# Fitting an antibody to a ChsH2 OB-fold domain

How does an antibody grip a surface where opposite charges sit among prolines and small nonpolar patches? Covering a charge costs it water, so each side chain must repay that cost with a suitable partner or a close fit. The target posing this problem is a ChsH2 C-terminal OB-fold domain-containing protein from Alphaproteobacteria, and the binder is an antibody Fv.

Target sequence: MKRPVQENLFEEGPPPRLLGSRCRETGELFYPVQAMNPVTHREGTMEQVALPSTGVLLNFSRIARAAPGLPSPFAIGIIALDGGPTLTAQLTDWQDVDLRTGMPVEMTLGCVRTEPDGTSLIGPQYRPAGGSRT

Starting binder: VH: QVKLVQSGAEVKKPGASVKVSCKASGYDFDDATFAWVRQAPGQGLEWIGEIALLIDKANYAQKFQGRATMTADTSTSTVYMELSSLRSEDTAVYYCARGRKFTRDFDVWGQGTTVTVSS VL: DIQMTQSPSSLSASVGDRVTITCQASQDLNNNLNWYQQKPGKAPKLLIYYANRLESGVPSRFSGSGSGTDYTFTISSLQPEDIATYYCQQINSYPLTFGGGTKVEIK

Every structure and outcome here is computed, and none comes from a binding experiment. H: and L: mark the binder's heavy and light chains, numbered sequentially, while residues without a prefix belong to the target. In each round, a script makes two substitutions in the incumbent, the best design so far.

## Round 1

H:Asp107 has no steady target contact, and L:Arg53 rests against Gly130. Are H:D107Q and L:R53G tolerated without loss of predicted affinity?

No, predicted affinity falls sharply, and no reliable pose emerges. Glycine removes a contacting side chain and may loosen its loop, though the lost aspartate could also matter to the antibody's own structure.

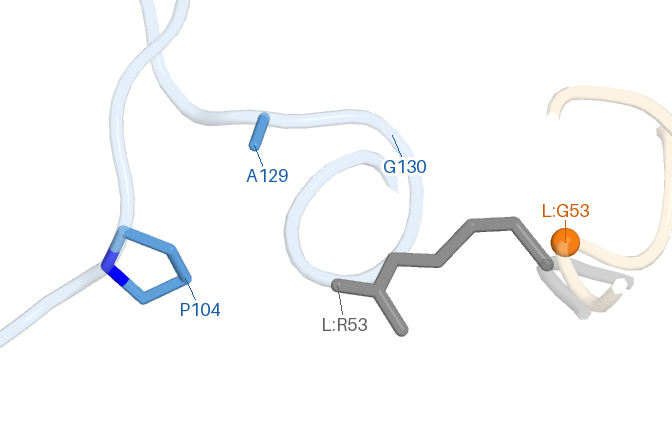
L:R53G near Pro104, Ala129 and Gly130, with the old side chain gray, the new one orange and target residues blue. The close-ups each come from a single predicted structure, whose polar contacts are dashed; a bond that most other predictions lack is treated as absent in the text.

## Round 2

In the third heavy-chain loop, H:Lys101 hydrogen-bonds to Thr92 and pairs with Asp93, while H:Asp105 forms a salt bridge with Arg133. How do H:K101R and H:D105H affect modelled recognition of the target?

It suffers. H:Arg101 keeps both of lysine's interactions, but H:His105 only grazes Glu106. Arg133 loses its salt bridge and its packing with H:Arg100 and L:Tyr49, which probably explains the decline in this pose.

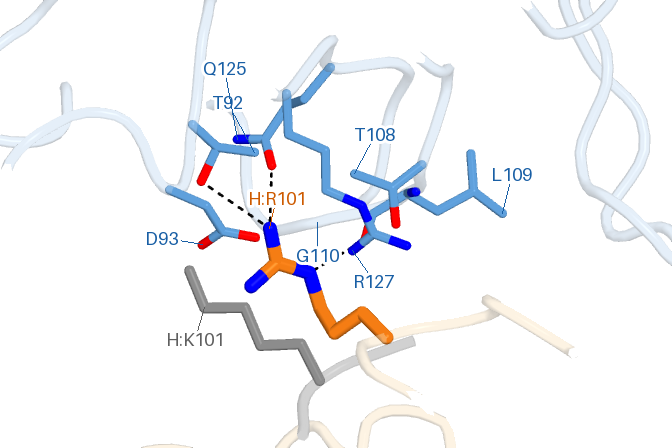
H:K101R with Thr92, Asp93, Thr108 and Arg127.

## Round 3

H:Arg100 lies against Arg133 and Thr134, and L:Ser93 just brushes Pro14. Is a variant with H:R100L and L:S93I predicted to bind better or worse than the incumbent?

Much worse, and its placement is uncertain. Both substitutions replace polar groups with hydrocarbon. Leucine may suit the target's polar tail poorly, or isoleucine may crowd its own loop.

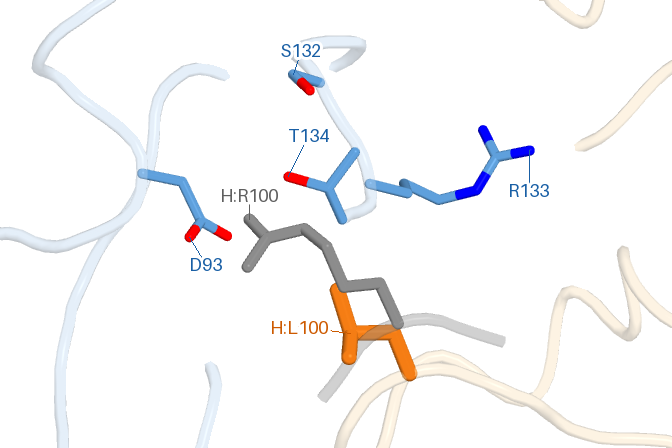
H:R100L beside Asp93, Ser132, Arg133 and Thr134.

## Round 4

H:Leu54 nestles against Leu109, Gly110 and Ile122, and H:Asp105 pairs with Arg133. Do H:L54Y and H:D105N weaken or strengthen the computed association?

They weaken it greatly, leaving no trustworthy pose. Tyrosine may be too large for this nonpolar patch, and neutral asparagine cannot keep a salt bridge. Either could be responsible.

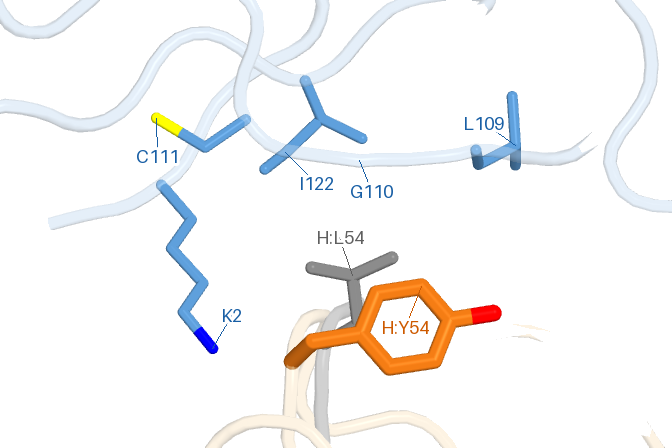
H:L54Y laid onto the earlier pose, near Lys2, Leu109, Gly110 and Ile122.

## Round 5

L:Ser93 and L:Leu96, in the third light-chain loop, each make glancing contact with Pro14. Is predicted binding diminished by L:S93T and L:L96F?

Yes, severely, and the complex cannot be modelled with confidence. Such faint contacts do not explain the loss, although added bulk might distort the loop.

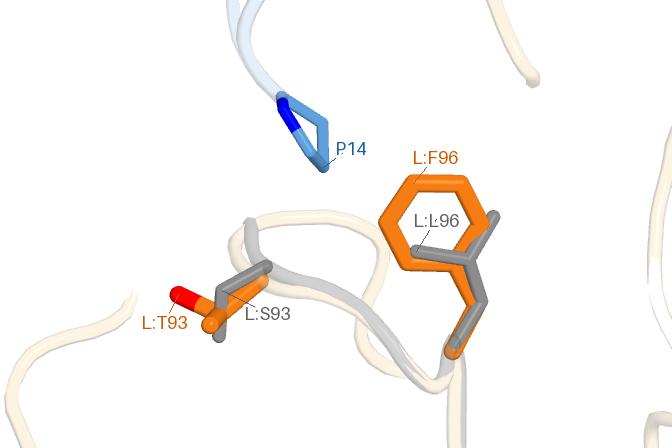
L:L96F and L:S93T laid onto the earlier pose beside Pro14.

## Round 6

The framework residue L:Tyr49 hydrogen-bonds to the Gly130 backbone and packs against Gly130 and Arg133. L:Ile91 skims Pro14. Does predicted affinity survive L:Y49T and L:I91V intact?

No, it drops. L:Val91 still skims Pro14, but L:Thr49 loses the hydrogen bond and scarcely reaches Arg133. Threonine has a hydroxyl too, but apparently holds it too close to the backbone to replace tyrosine's.

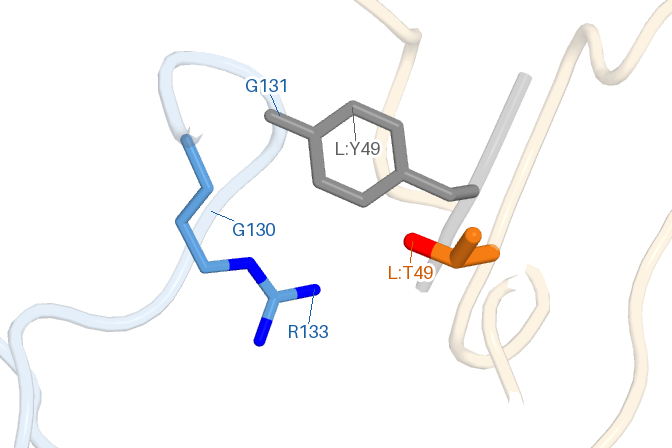
L:Y49T with Gly130, Gly131 and Arg133.

## Round 7

H:Phe102 sits against Pro16 and Leu109, while L:Asn32 lightly touches Pro15. What do H:F102M and L:N32E do to modelled recognition?

It improves, and the pair is carried forward. H:Met102 keeps both nonpolar contacts and adds a backbone hydrogen bond to Thr108. L:Glu32 packs on Pro15 and forms a salt bridge with Arg17. The new charge pair and methionine's flexibility may both help.

The pose also shifts. H:Thr103 meets Thr108, and H:Arg100 moves against Arg127 despite their like charges. H:Arg100 and H:Asp105 both leave Arg133, and H:Asp30 loses its backbone hydrogen bond to Lys2.

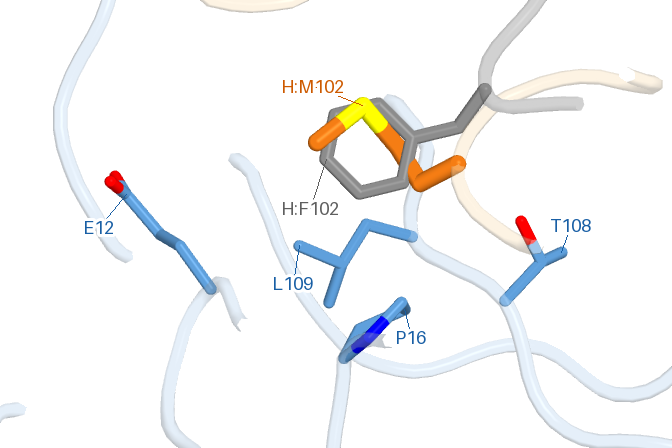
H:F102M among Glu12, Pro16, Thr108 and Leu109.

## Round 8

H:Leu54 covers Leu109, Gly110 and Ile122, with a backbone hydrogen bond to Lys2. L:Arg53 now lies on Thr54 and Ala129 and pairs with Glu106. Should we expect better or worse binding from H:L54I and L:R53S?

Far worse, with no dependable pose. Isoleucine branches nearer the backbone and may fit less well than leucine. Serine, like glycine earlier, is probably too small to cover the surface facing L:53.

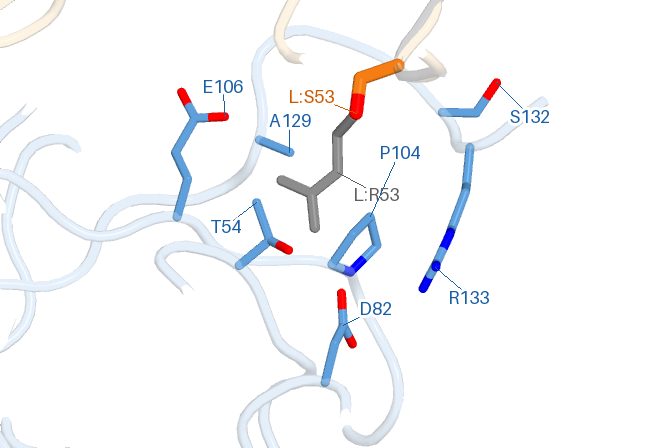
L:R53S laid onto the earlier pose, near Thr54, Pro104, Glu106 and Ala129.

## Round 9

H:Lys101 hydrogen-bonds to Thr92 and leans on Thr108. H:Met102 contacts Pro16 and Leu109 and bonds to Thr108 through the backbone. Do H:K101G and H:M102F loosen or tighten the modelled association?

They loosen it. H:Phe102 keeps methionine's contacts and adds Glu12, so the backbone bond does not require methionine. H:Gly101 loses Thr92 and only brushes Thr108 and Arg127, making the missing lysine the likelier cause.

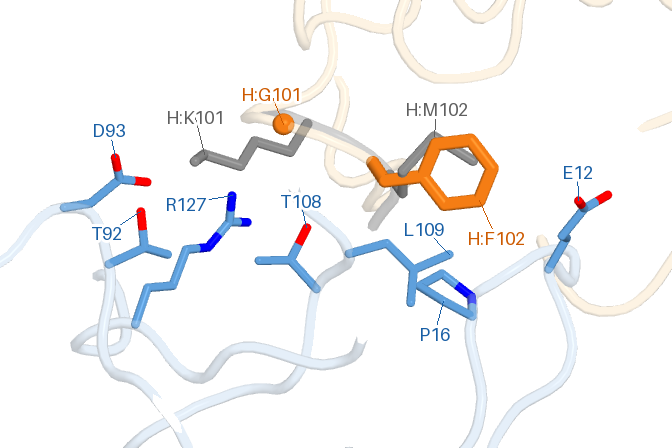
H:M102F and H:K101G with Pro16, Thr92, Thr108 and Leu109.

## Round 10

H:Lys57 forms a salt bridge with Glu12, and L:Glu32 forms another with Arg17 while packing on Pro15. Do H:K57V and L:E32W diminish predicted binding?

Yes, drastically, and no clear pose remains. Neither valine nor tryptophan can form a salt bridge, so the target's Glu12–Arg17 loop presumably loses two anchors at once.

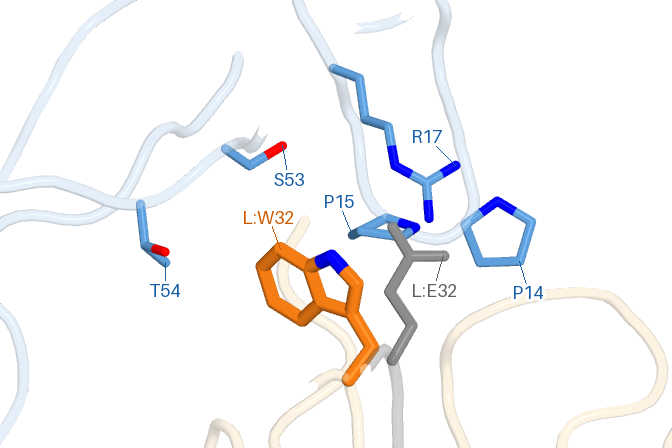
L:E32W near Pro14, Pro15 and Arg17.

## Round 11

H:Asp105 now pairs with Arg127 but sits close to the like-charged Glu106. L:Arg53 bridges to Glu106 and rests on Thr54 and Ala129. Are H:D105H and L:R53Y tolerated without loss of predicted affinity?

Yes, predicted affinity even improves, making this the new incumbent. H:His105 hydrogen-bonds to Glu106, probably relieving repulsion. L:Tyr53 packs on Thr54, Ala129 and Arg133 and hydrogen-bonds to Thr54 and Arg133. Elsewhere, L:Tyr50 gains Ser53 and H:Asp28 approaches the like-charged Asp93, while H:Thr103 leaves Thr108 and L:Tyr49 loses a bond to the Gly131 backbone.

H:D105H was also part of the losing pair in round 2. Both its companion substitution and the pose now differ, so histidine's value may depend on context.

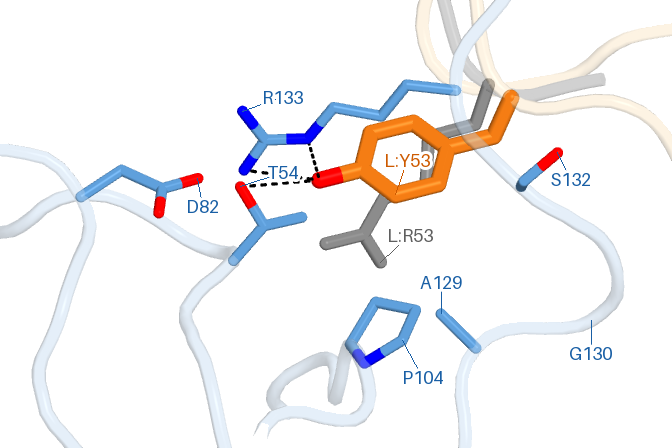
L:R53Y with Thr54, Pro104, Ala129 and Arg133.

## Round 12

H:Ile55 packs against Glu12, and H:Arg104 against Pro14. How does modelled recognition respond to H:I55H and H:R104E?

It suffers badly, and the binder finds no convincing placement. Reversing the charge at H:104 could put a carboxylate uncomfortably near Glu12, though histidine might also fit poorly at H:55.

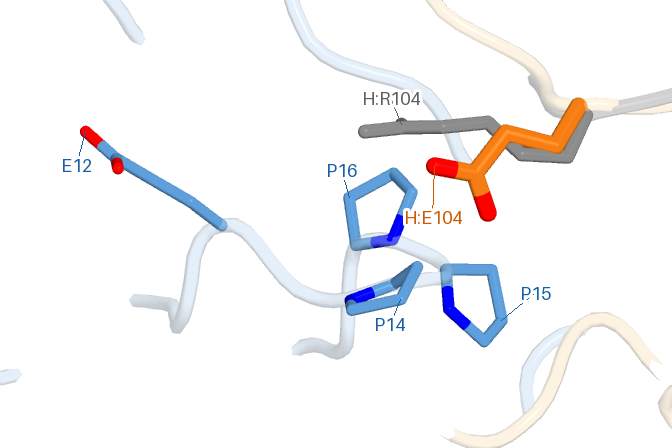
H:R104E laid onto the earlier pose, beside Glu12, Pro14, Pro15 and Pro16.

## Round 13

L:Glu32 contacts Pro15 and pairs with Arg17, while L:Tyr50 spans Pro15, Ser53 and Thr54. Would L:E32F and L:Y50F give better or worse predicted binding than the incumbent?

Worse. L:Phe32 packs on Pro15 and Ser53 but cannot keep the salt bridge, and L:Phe50 retains only Thr54. L:Tyr53 loses its hydrogen bond to Thr54, and L:Asn92 swaps a backbone bond to Arg17 for another hydrogen bond to it. As with tryptophan, a ring at L:32 seems a poor replacement for charge, though L:Y50F may share the blame.

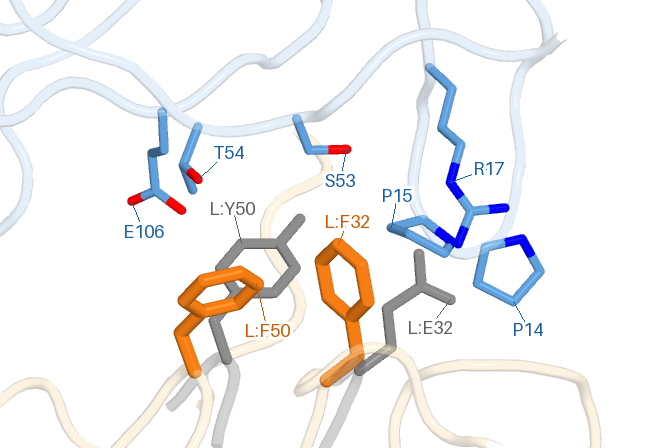
L:E32F and L:Y50F with Pro15, Arg17, Ser53 and Thr54.

## Round 14

L:Tyr53 packs on Thr54, Ala129 and Arg133, hydrogen-bonding to Thr54 and Arg133. L:Leu96 rests on Pro14. Do L:Y53F and L:L96I weaken or strengthen the computed association?

They strengthen it, and both are kept. L:Phe53 gives up the hydrogen bonds but keeps the packing and adds Pro104, suggesting that the ring matters more than the hydroxyl. L:Ile96 has no steady target contact. H:Arg104 gains a hydrogen bond to the Glu12 backbone and H:Asp28 leaves Asp93, either of which may help, while H:Met102 loses its bond to Thr108.

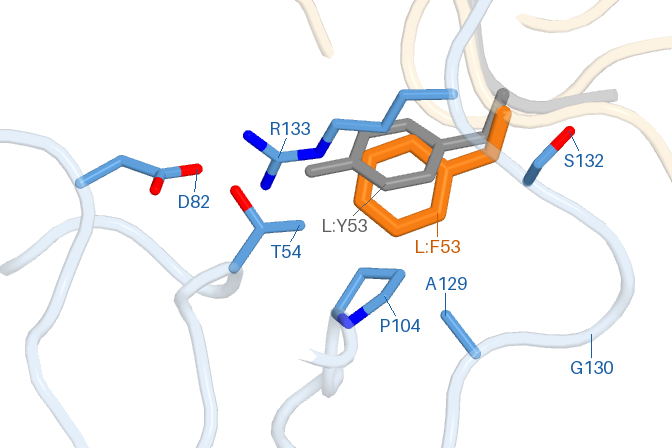
L:Y53F against Thr54, Pro104, Ala129 and Arg133.

## What this target wants

The round 14 design is the best overall, with a confidently modelled interface and far better predicted binding than the start. It carries H:F102M, H:D105H, L:N32E, L:R53F and L:L96I.

Final binder: VH: QVKLVQSGAEVKKPGASVKVSCKASGYDFDDATFAWVRQAPGQGLEWIGEIALLIDKANYAQKFQGRATMTADTSTSTVYMELSSLRSEDTAVYYCARGRKMTRHFDVWGQGTTVTVSS VL: DIQMTQSPSSLSASVGDRVTITCQASQDLNNELNWYQQKPGKAPKLLIYYANFLESGVPSRFSGSGSGTDYTFTISSLQPEDIATYYCQQINSYPITFGGGTKVEIK

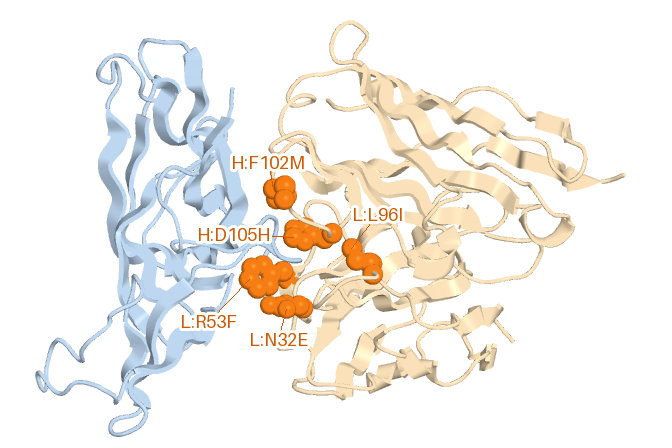
The final complex, with the target pale blue, the binder pale orange and side chains that differ from the start as orange spheres.

Because substitutions came in pairs, each position's preference is an inference. The predictions favor charge partners for the Glu12–Arg17 loop, with H:Lys57 facing Glu12, L:Glu32 facing Arg17, and H:Arg104 lying on Pro14. Across the site, they favor H:Arg100 paired with Asp93, a long side chain at H:101 against Thr92 and Thr108, and, in the final pose, histidine at H:105 bonding to Glu106.

For packing, they favor leucine at H:54 on Leu109, Gly110 and Ile122, and a large nonpolar residue such as methionine at H:102 on Pro16 and Leu109. An aromatic ring suits L:53, over Thr54, Pro104, Ala129 and Arg133, supported by L:Tyr49 bonding to Gly130 and L:Tyr50 reaching Pro15.

The predictions argue against shrinking L:49, L:53 or H:101, reshaping H:Leu54, enlarging L:Ser93, and trading the charges that face the Glu12–Arg17 loop for hydrophobic or oppositely charged side chains.